Student: The target is a DUF4258 domain-containing protein: MAVLKKIHEFGKRNRIEFTHHARLRMYKRGISAEDIRECLLKGRIVESHPNDRPYPSYLLFLEDKYLYTVCAVAETKIYIITAYYP

The starting nanobody, numbered sequentially along its chain, is: QVKLEESGGGLVQAGRSLRLSCAASEHLDDLNSIGWFRQAPGKERESVAVIMPAIDKTSYADSVKGRFTISRDNAKKTLYLQMNSLKPEDTAVYYCAAKGFERLSSYSWGQGTQVTVSS

Backbone model:
Amino acid sequence: MAVLKKIHEFGKRNRIEFTHHARLRMYKRGISAEDIRECLLKGRIVESHPNDRPYPSYLLFLEDKYLYTVCAVAETKIYIITAYYP
Amino acid sequence: QVKLEESGGGLVQAGRSLRLSCAASEHLDDLNSIGWFRQAPGKERESVAVIMPAIDKTSYADSVKGRFTISRDNAKKTLYLQMNSLKPEDTAVYYCAAKGFERLSSYSWGQGTQVTVSS
């Protein structure tokens, strides 16, 4: 899947922008920036919304940490919208 | 769930303008995205203009670029669509729709407001 490869590359190159909302939720939920990066590198896509505007959005799941990450994939970076445990 | 109510539709002559309003039950900054969609008779619903408040990014359909402007008043929890240089092709039911942060897979929709552009 081309988008998963793109997400992996943004994670590898640290082309990640955390929204204010995401940072607040991560703080409250005990989720680190490293947890998010791991989810981008090793997680699987569990929901795809390629027609979302302004940018396509995806829900990723990292099984090892039971972590969900919601992201929007722009041309040159990935925006972290929120993250949570089930 | 956020509740959304559109207003400002009507019958308007081609070349003229309308402004649509969408009243939201939540502060707009608490939404992942909010925007305007439209559905013409016999056609599928399409996005018109959508904003992601958290990153201050906006997208427009190619067919409305340069003519339509999305804007917001956070104090009034209201989203606007200024529609200039209206064409008969803009005739549709216009919907306000939003996604929250925790339910990526579903939009909350308003009831819609009819816009009819006569030639």

Tutor: All structures and binding effects here are computed predictions, not measurements.

Student: What do A54F and E102R do in the first trial?

Tutor: The nanobody is predicted to bind far worse. Originally, A54 rests on target T19 and E102 forms a salt bridge with target R29. Arginine could repel R29, but the variant has no reliable pose, so neither mutation can be singled out. The start remains the working design.

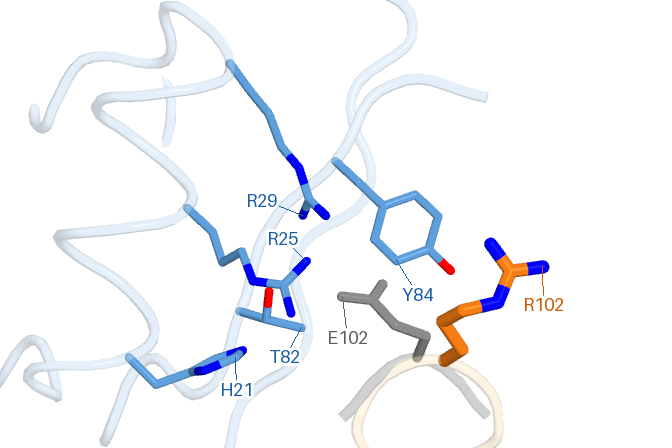
E102R overlaid on the earlier pose, with the old side chain gray, the new one orange and target residues, including R25 and R29, blue. Dashes in these pictures mark polar contacts in a single prediction; the text counts only contacts that most of the models share.

Student: What about M52W, K57Y, S59G and E102S?

Tutor: Predicted binding is much weaker. Binder M52, K57 and S59 originally gather around target P54, with M52 also reaching I81. Larger rings might crowd that patch, and serine gives up E102's charge, but the new complex is too uncertain to tell.

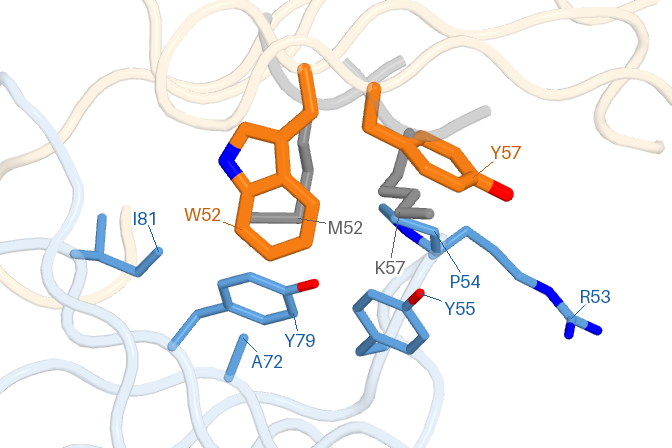
M52W and K57Y with target P54, Y55 and I81.

Student: And G100T with F101L?

Tutor: Predicted binding is about the same, so neither is kept. Binder position 100 has no stable contact either way. Leucine at 101 retains target H21 but lets go of I81, suggesting that the aromatic ring is dispensable.

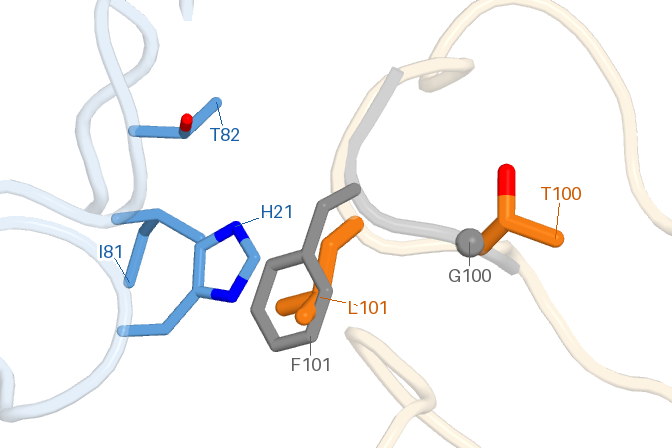
F101L and G100T with target H21, I81 and T82.

Student: How does F101Q fare?

Tutor: It is predicted to bind about as well, and is not adopted. Glutamine keeps target I81 and loses H21, while binder M52 picks up target A72. This position apparently tolerates a polar side chain too.

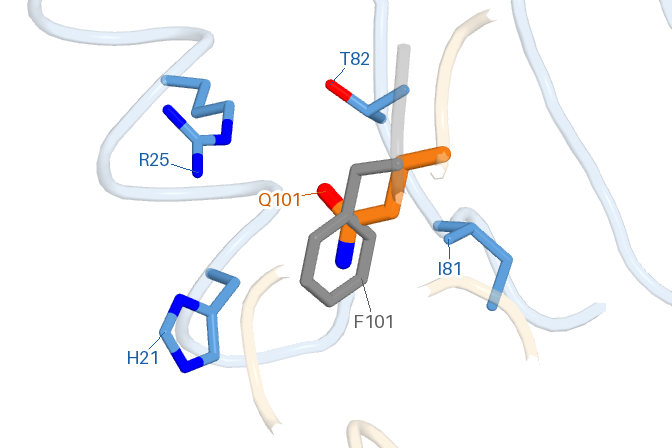
F101Q with target H21, R25 and I81.

Student: What happens with S59T and F101I?

Tutor: The pair is predicted to bind worse. Threonine adds target R53 to serine's contact with P54, and isoleucine meets target H21 and I81 as phenylalanine does. Both new side chains branch near the backbone and might fit awkwardly, but the contacts do not explain the decline.

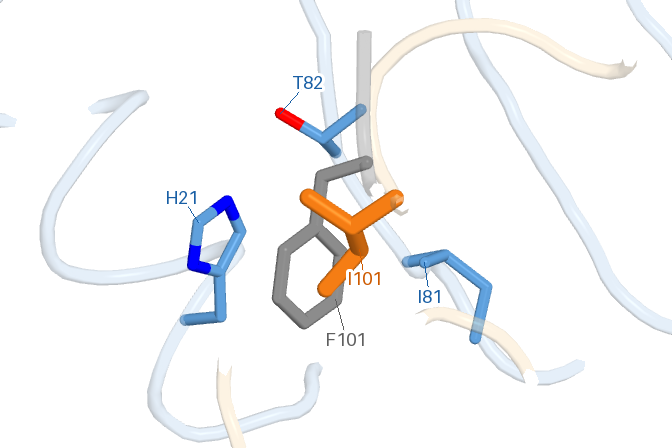
F101I with target H21, I81 and T82.

Student: What about A54L with Y107K?

Tutor: This variant is predicted to bind better and becomes the working design. In CDR2, leucine keeps alanine's contact with target T19 and extends to H21. In CDR3, Y107 only grazes target D52, and lysine finds no steady partner. The added nonpolar packing is a plausible cause, though the trial does not separate the mutations.

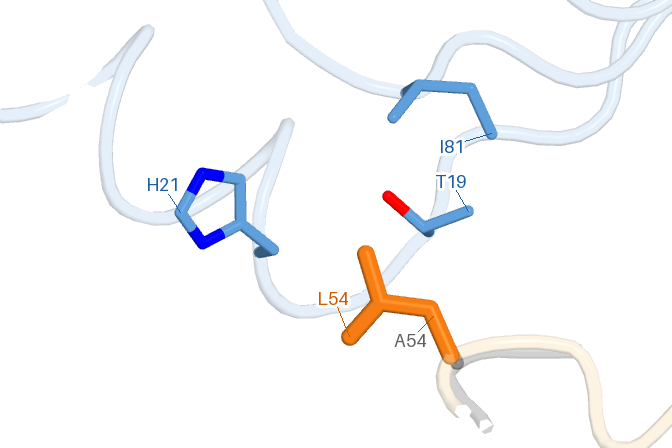
A54L with target T19, H21 and I81.

Student: And L54F on that background?

Tutor: It is predicted to bind more weakly, so leucine stays. The ring keeps target T19 but trades H21 for I81, and binder M52 loses target A72. A new salt bridge from binder E102 to target R25 apparently does not compensate.

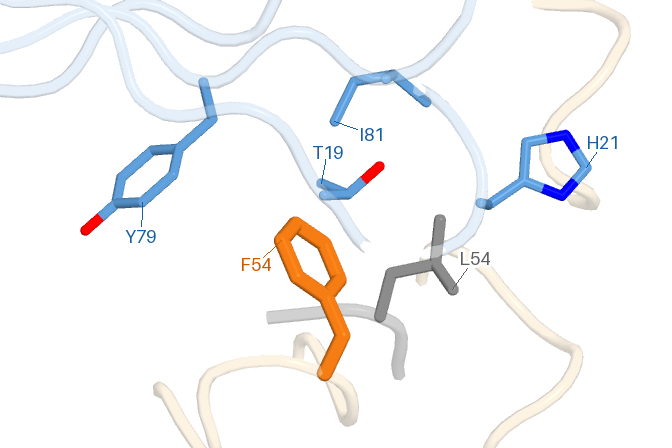
L54F with target T19, H21 and I81.

Student: What comes of K57I, S59W, K99R and L104T?

Tutor: Predicted binding is essentially unchanged, and the working design stands. I57 still lies against target P54 and Y55, W59 adds target R53, and R99 preserves the salt bridge to target D52. T104 replaces leucine's packing, which includes target S57 and V70, with side-chain hydrogen bonds to target E47 and H49. Gains and losses may cancel.

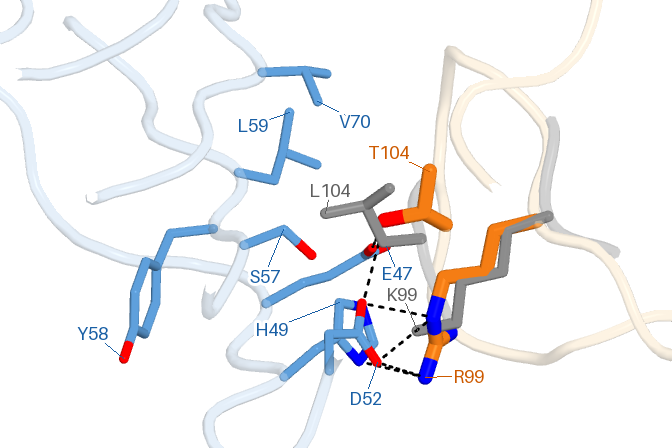
L104T and K99R with target E47, H49, D52 and V70.

Student: How about E102K and L104Y?

Tutor: Together they are predicted to bind worse. Lysine loses glutamate's salt bridge to target R29 and its contact with Y84. Tyrosine retains a backbone hydrogen bond to target E47, but none of leucine's packing against target H49, S57, Y58 and V70. The ring may be too large there, although the charge reversal could also matter.

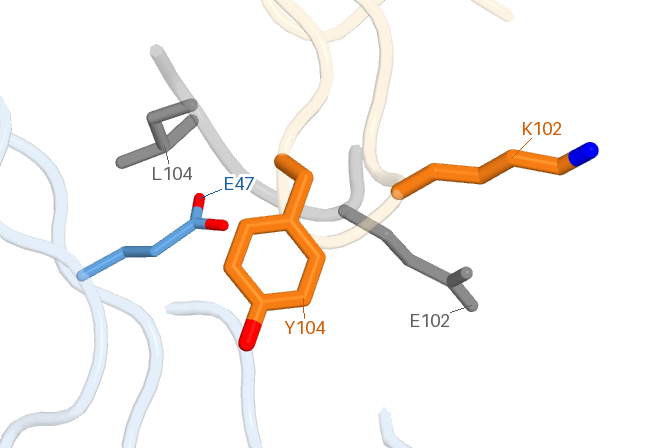
L104Y and E102K near target E47, with the old binder overlaid on the new pose.

Student: What do N32D and L54N do?

Tutor: They weaken predicted binding. Binder position 32 only brushes target I81 before and after, while N54 merely skims target T19, H20 and H21. Losing leucine's nonpolar packing or introducing a charge beside I81 could each be costly.

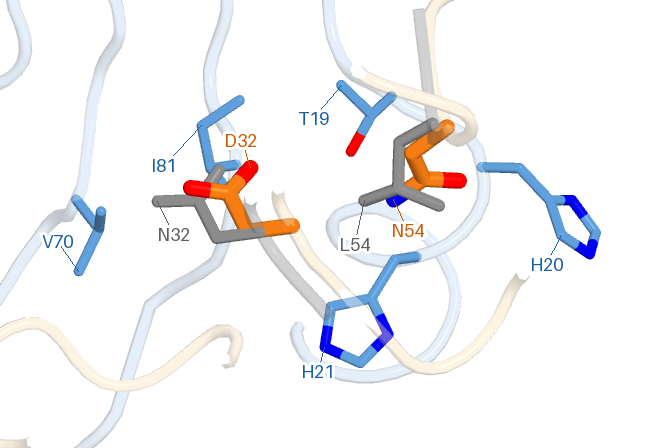
L54N and N32D with target T19, H21 and I81.

Student: And N32L alone?

Tutor: It is predicted to bind more tightly and joins the working design. This CDR1 position now settles against target I81, probably because two hydrophobic side chains suit each other. Binder M52 also gains target Y55. The improvement comes despite losing the salt bridge from binder E102 to target R29, so that pairing seems optional.

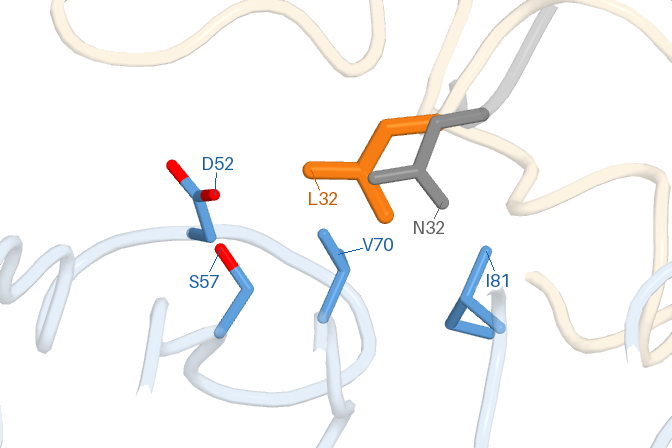
N32L with target D52, V70 and I81.

Student: What about D30S, L54A, R103N and S105A?

Tutor: The combination is predicted to bind worse. A54 holds target T19 but no longer reaches H21, and N103 gives up arginine's contacts with target L59 and Y68. S30 loses faint contacts with target H21 and R25, while position 105 still grazes target E47 and H49. Shortening binder residue 54 is one possible cause among several.

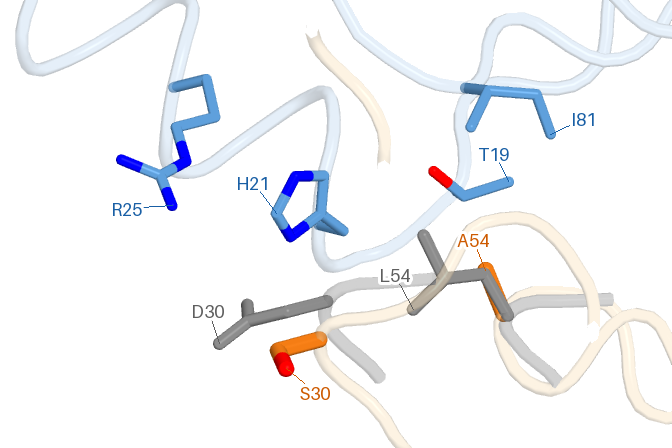
L54A and D30S with target T19, H21 and R25.

Student: How do D29N and M52T fare?

Tutor: Predicted binding is far weaker, with no dependable pose. In the working design, D29 hardly reaches target H21, whereas M52 nestles among target P54, Y55 and A72. I suspect threonine is too short to replace the long, flexible methionine, but that mutation is not isolated.

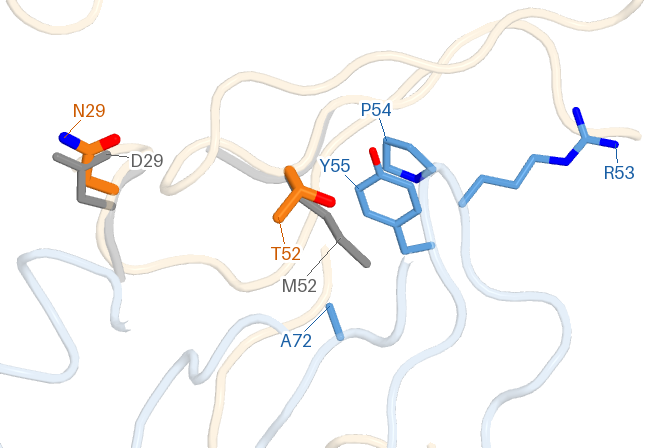
M52T and D29N with target P54, Y55 and A72.

Student: And K57N with R103T?

Tutor: That variant is predicted to bind more weakly. N57 keeps target P54 and Y55 and even adds a hydrogen bond to Y55. T103 loses target L59 and Y68, and binder L104 loses its backbone bond to target E47. An extra hydrogen bond does not guarantee a net gain.

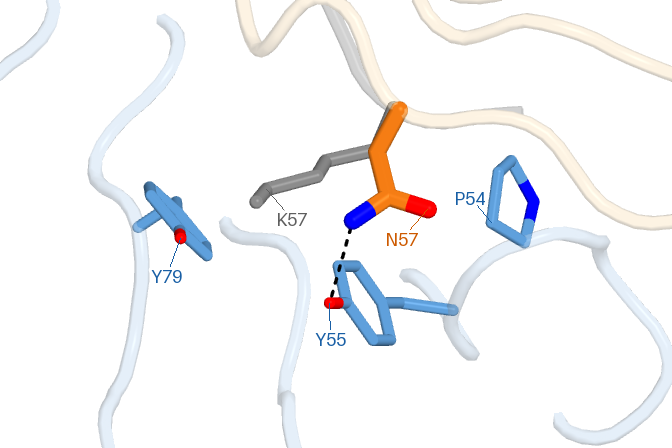
K57N with target P54, Y55 and Y79.

Student: What does L54F do now that binder L32 is present?

Tutor: It is again predicted to bind worse. The ring keeps target T19 and this time exchanges H21 for Y79, while binder K99 loses a hydrogen bond to target H49. In both single-mutation trials phenylalanine abandons H21, which may be the cost.

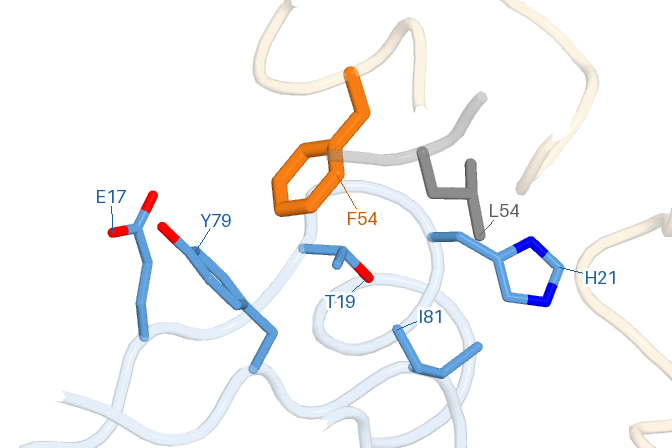
L54F with target T19, H21 and Y79.

Student: What about L32R?

Tutor: It is predicted to bind far worse, so leucine remains. Arginine still touches target I81 and adds a salt bridge to D52 and a hydrogen bond to S57, which look favorable. Perhaps burying a long, charged side chain costs more than those bonds repay, especially as binder K99 already pairs with target D52.

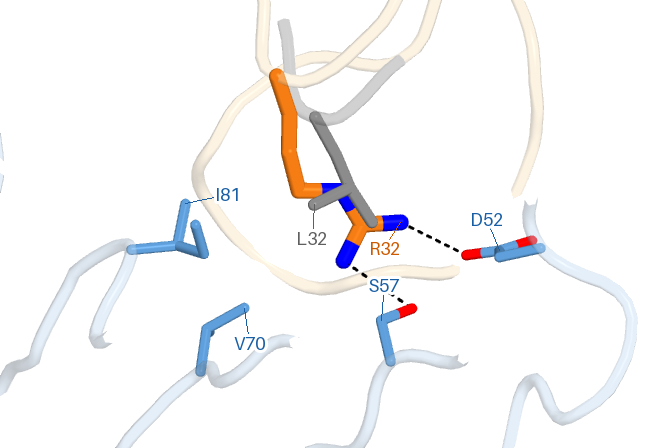
L32R with target D52, S57 and I81.

Student: What happens with F101L and R103N?

Tutor: The nanobody is predicted to bind better, and both mutations are carried forward. L101 keeps target H21 but loses I81 and T82. N103 gives up packing against target L59 and Y68, along with the hydrogen bond to Y68. These losses do not explain the gain, and neither mutation is tried alone.

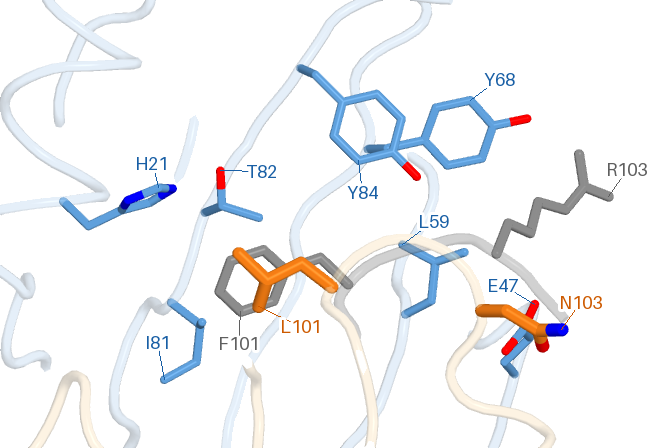
F101L and R103N with target H21, L59, Y68 and I81.

Student: And L32F with L54T?

Tutor: Predicted binding is much worse, and both are dropped. F32 spreads from target I81 to S57 and V70, while T54 keeps target T19 but loses H21. The ring may crowd its site, or threonine may cover too little surface.

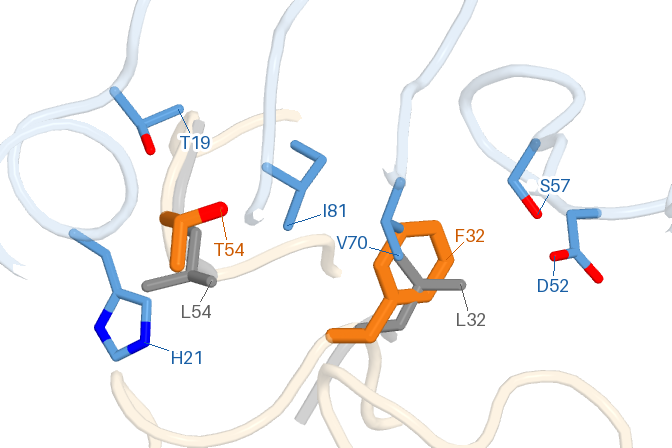
L32F and L54T with target T19, H21, V70 and I81.

Student: How about L28I, L54F, G100T and S106K?

Tutor: This variant is predicted to bind more tightly and becomes the working design. F54 now keeps target H21 and trades T19 for I81, while binder L101 gains target T82. Binder positions 28, 100 and 106 have no stable target contacts before or after, but might influence loop shape. Retaining H21 could explain why phenylalanine is acceptable here, though no single mutation can take the credit.

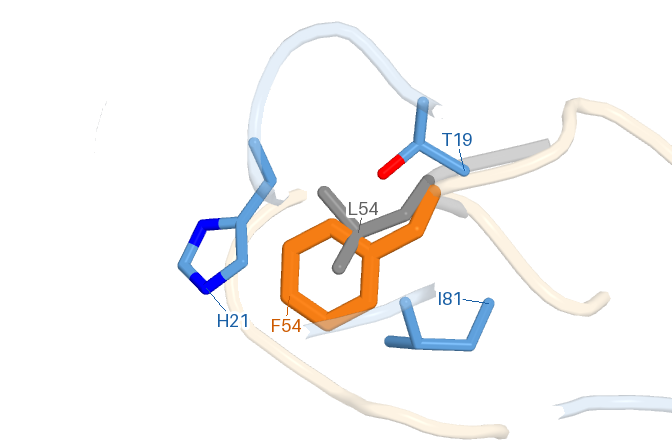
L54F with target T19, H21 and I81.

Student: Which design is best overall?

Tutor: That one, which has a confidently modelled interface and is predicted to bind far better than the start. It carries L28I, N32L, A54F, G100T, F101L, R103N, S106K and Y107K: QVKLEESGGGLVQAGRSLRLSCAASEHIDDLLSIGWFRQAPGKERESVAVIMPFIDKTSYADSVKGRFTISRDNAKKTLYLQMNSLKPEDTAVYYCAAKTLENLSKKSWGQGTQVTVSS

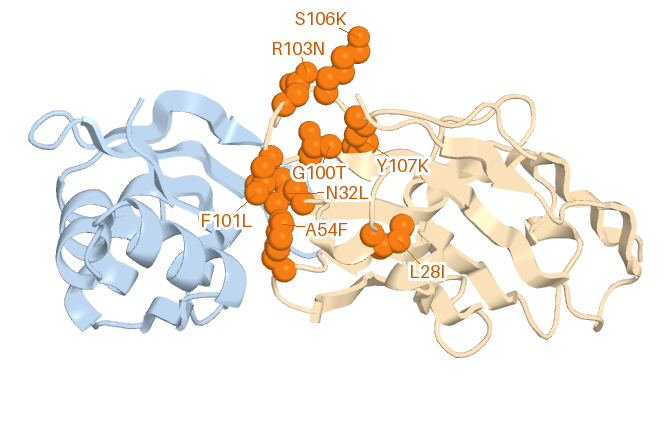
The final complex, with the target pale blue, the binder pale orange and side chains that differ from the start as orange spheres.

Student: So what does this target want from a binder?

Tutor: The predictions favor well-fitted nonpolar packing around target I81 and H21. The clearest case is leucine at binder position 32. At binder position 54 they favor a hydrophobic side chain that reaches H21: leucine, or phenylalanine when its surroundings allow. Binder position 101 is more tolerant, and leucine suffices.

Binder V50, M52, I55, K57 and S59 cover the target loop from R53 to Y55. Methionine seems worth keeping at 52, since both variants replacing it, each with other mutations, are predicted to bind far worse. In CDR3, the favored designs keep a positive residue at 99 facing target D52, and L104 against target H49 and V70 with a backbone hydrogen bond to H49.

The predictions disfavor arginine at binder position 32. Less certainly, because the mutations come in groups, they disfavor aspartate or phenylalanine there, small or polar residues at 54, and tyrosine at 104. Extra salt bridges and hydrogen bonds do not by themselves signal tighter predicted binding.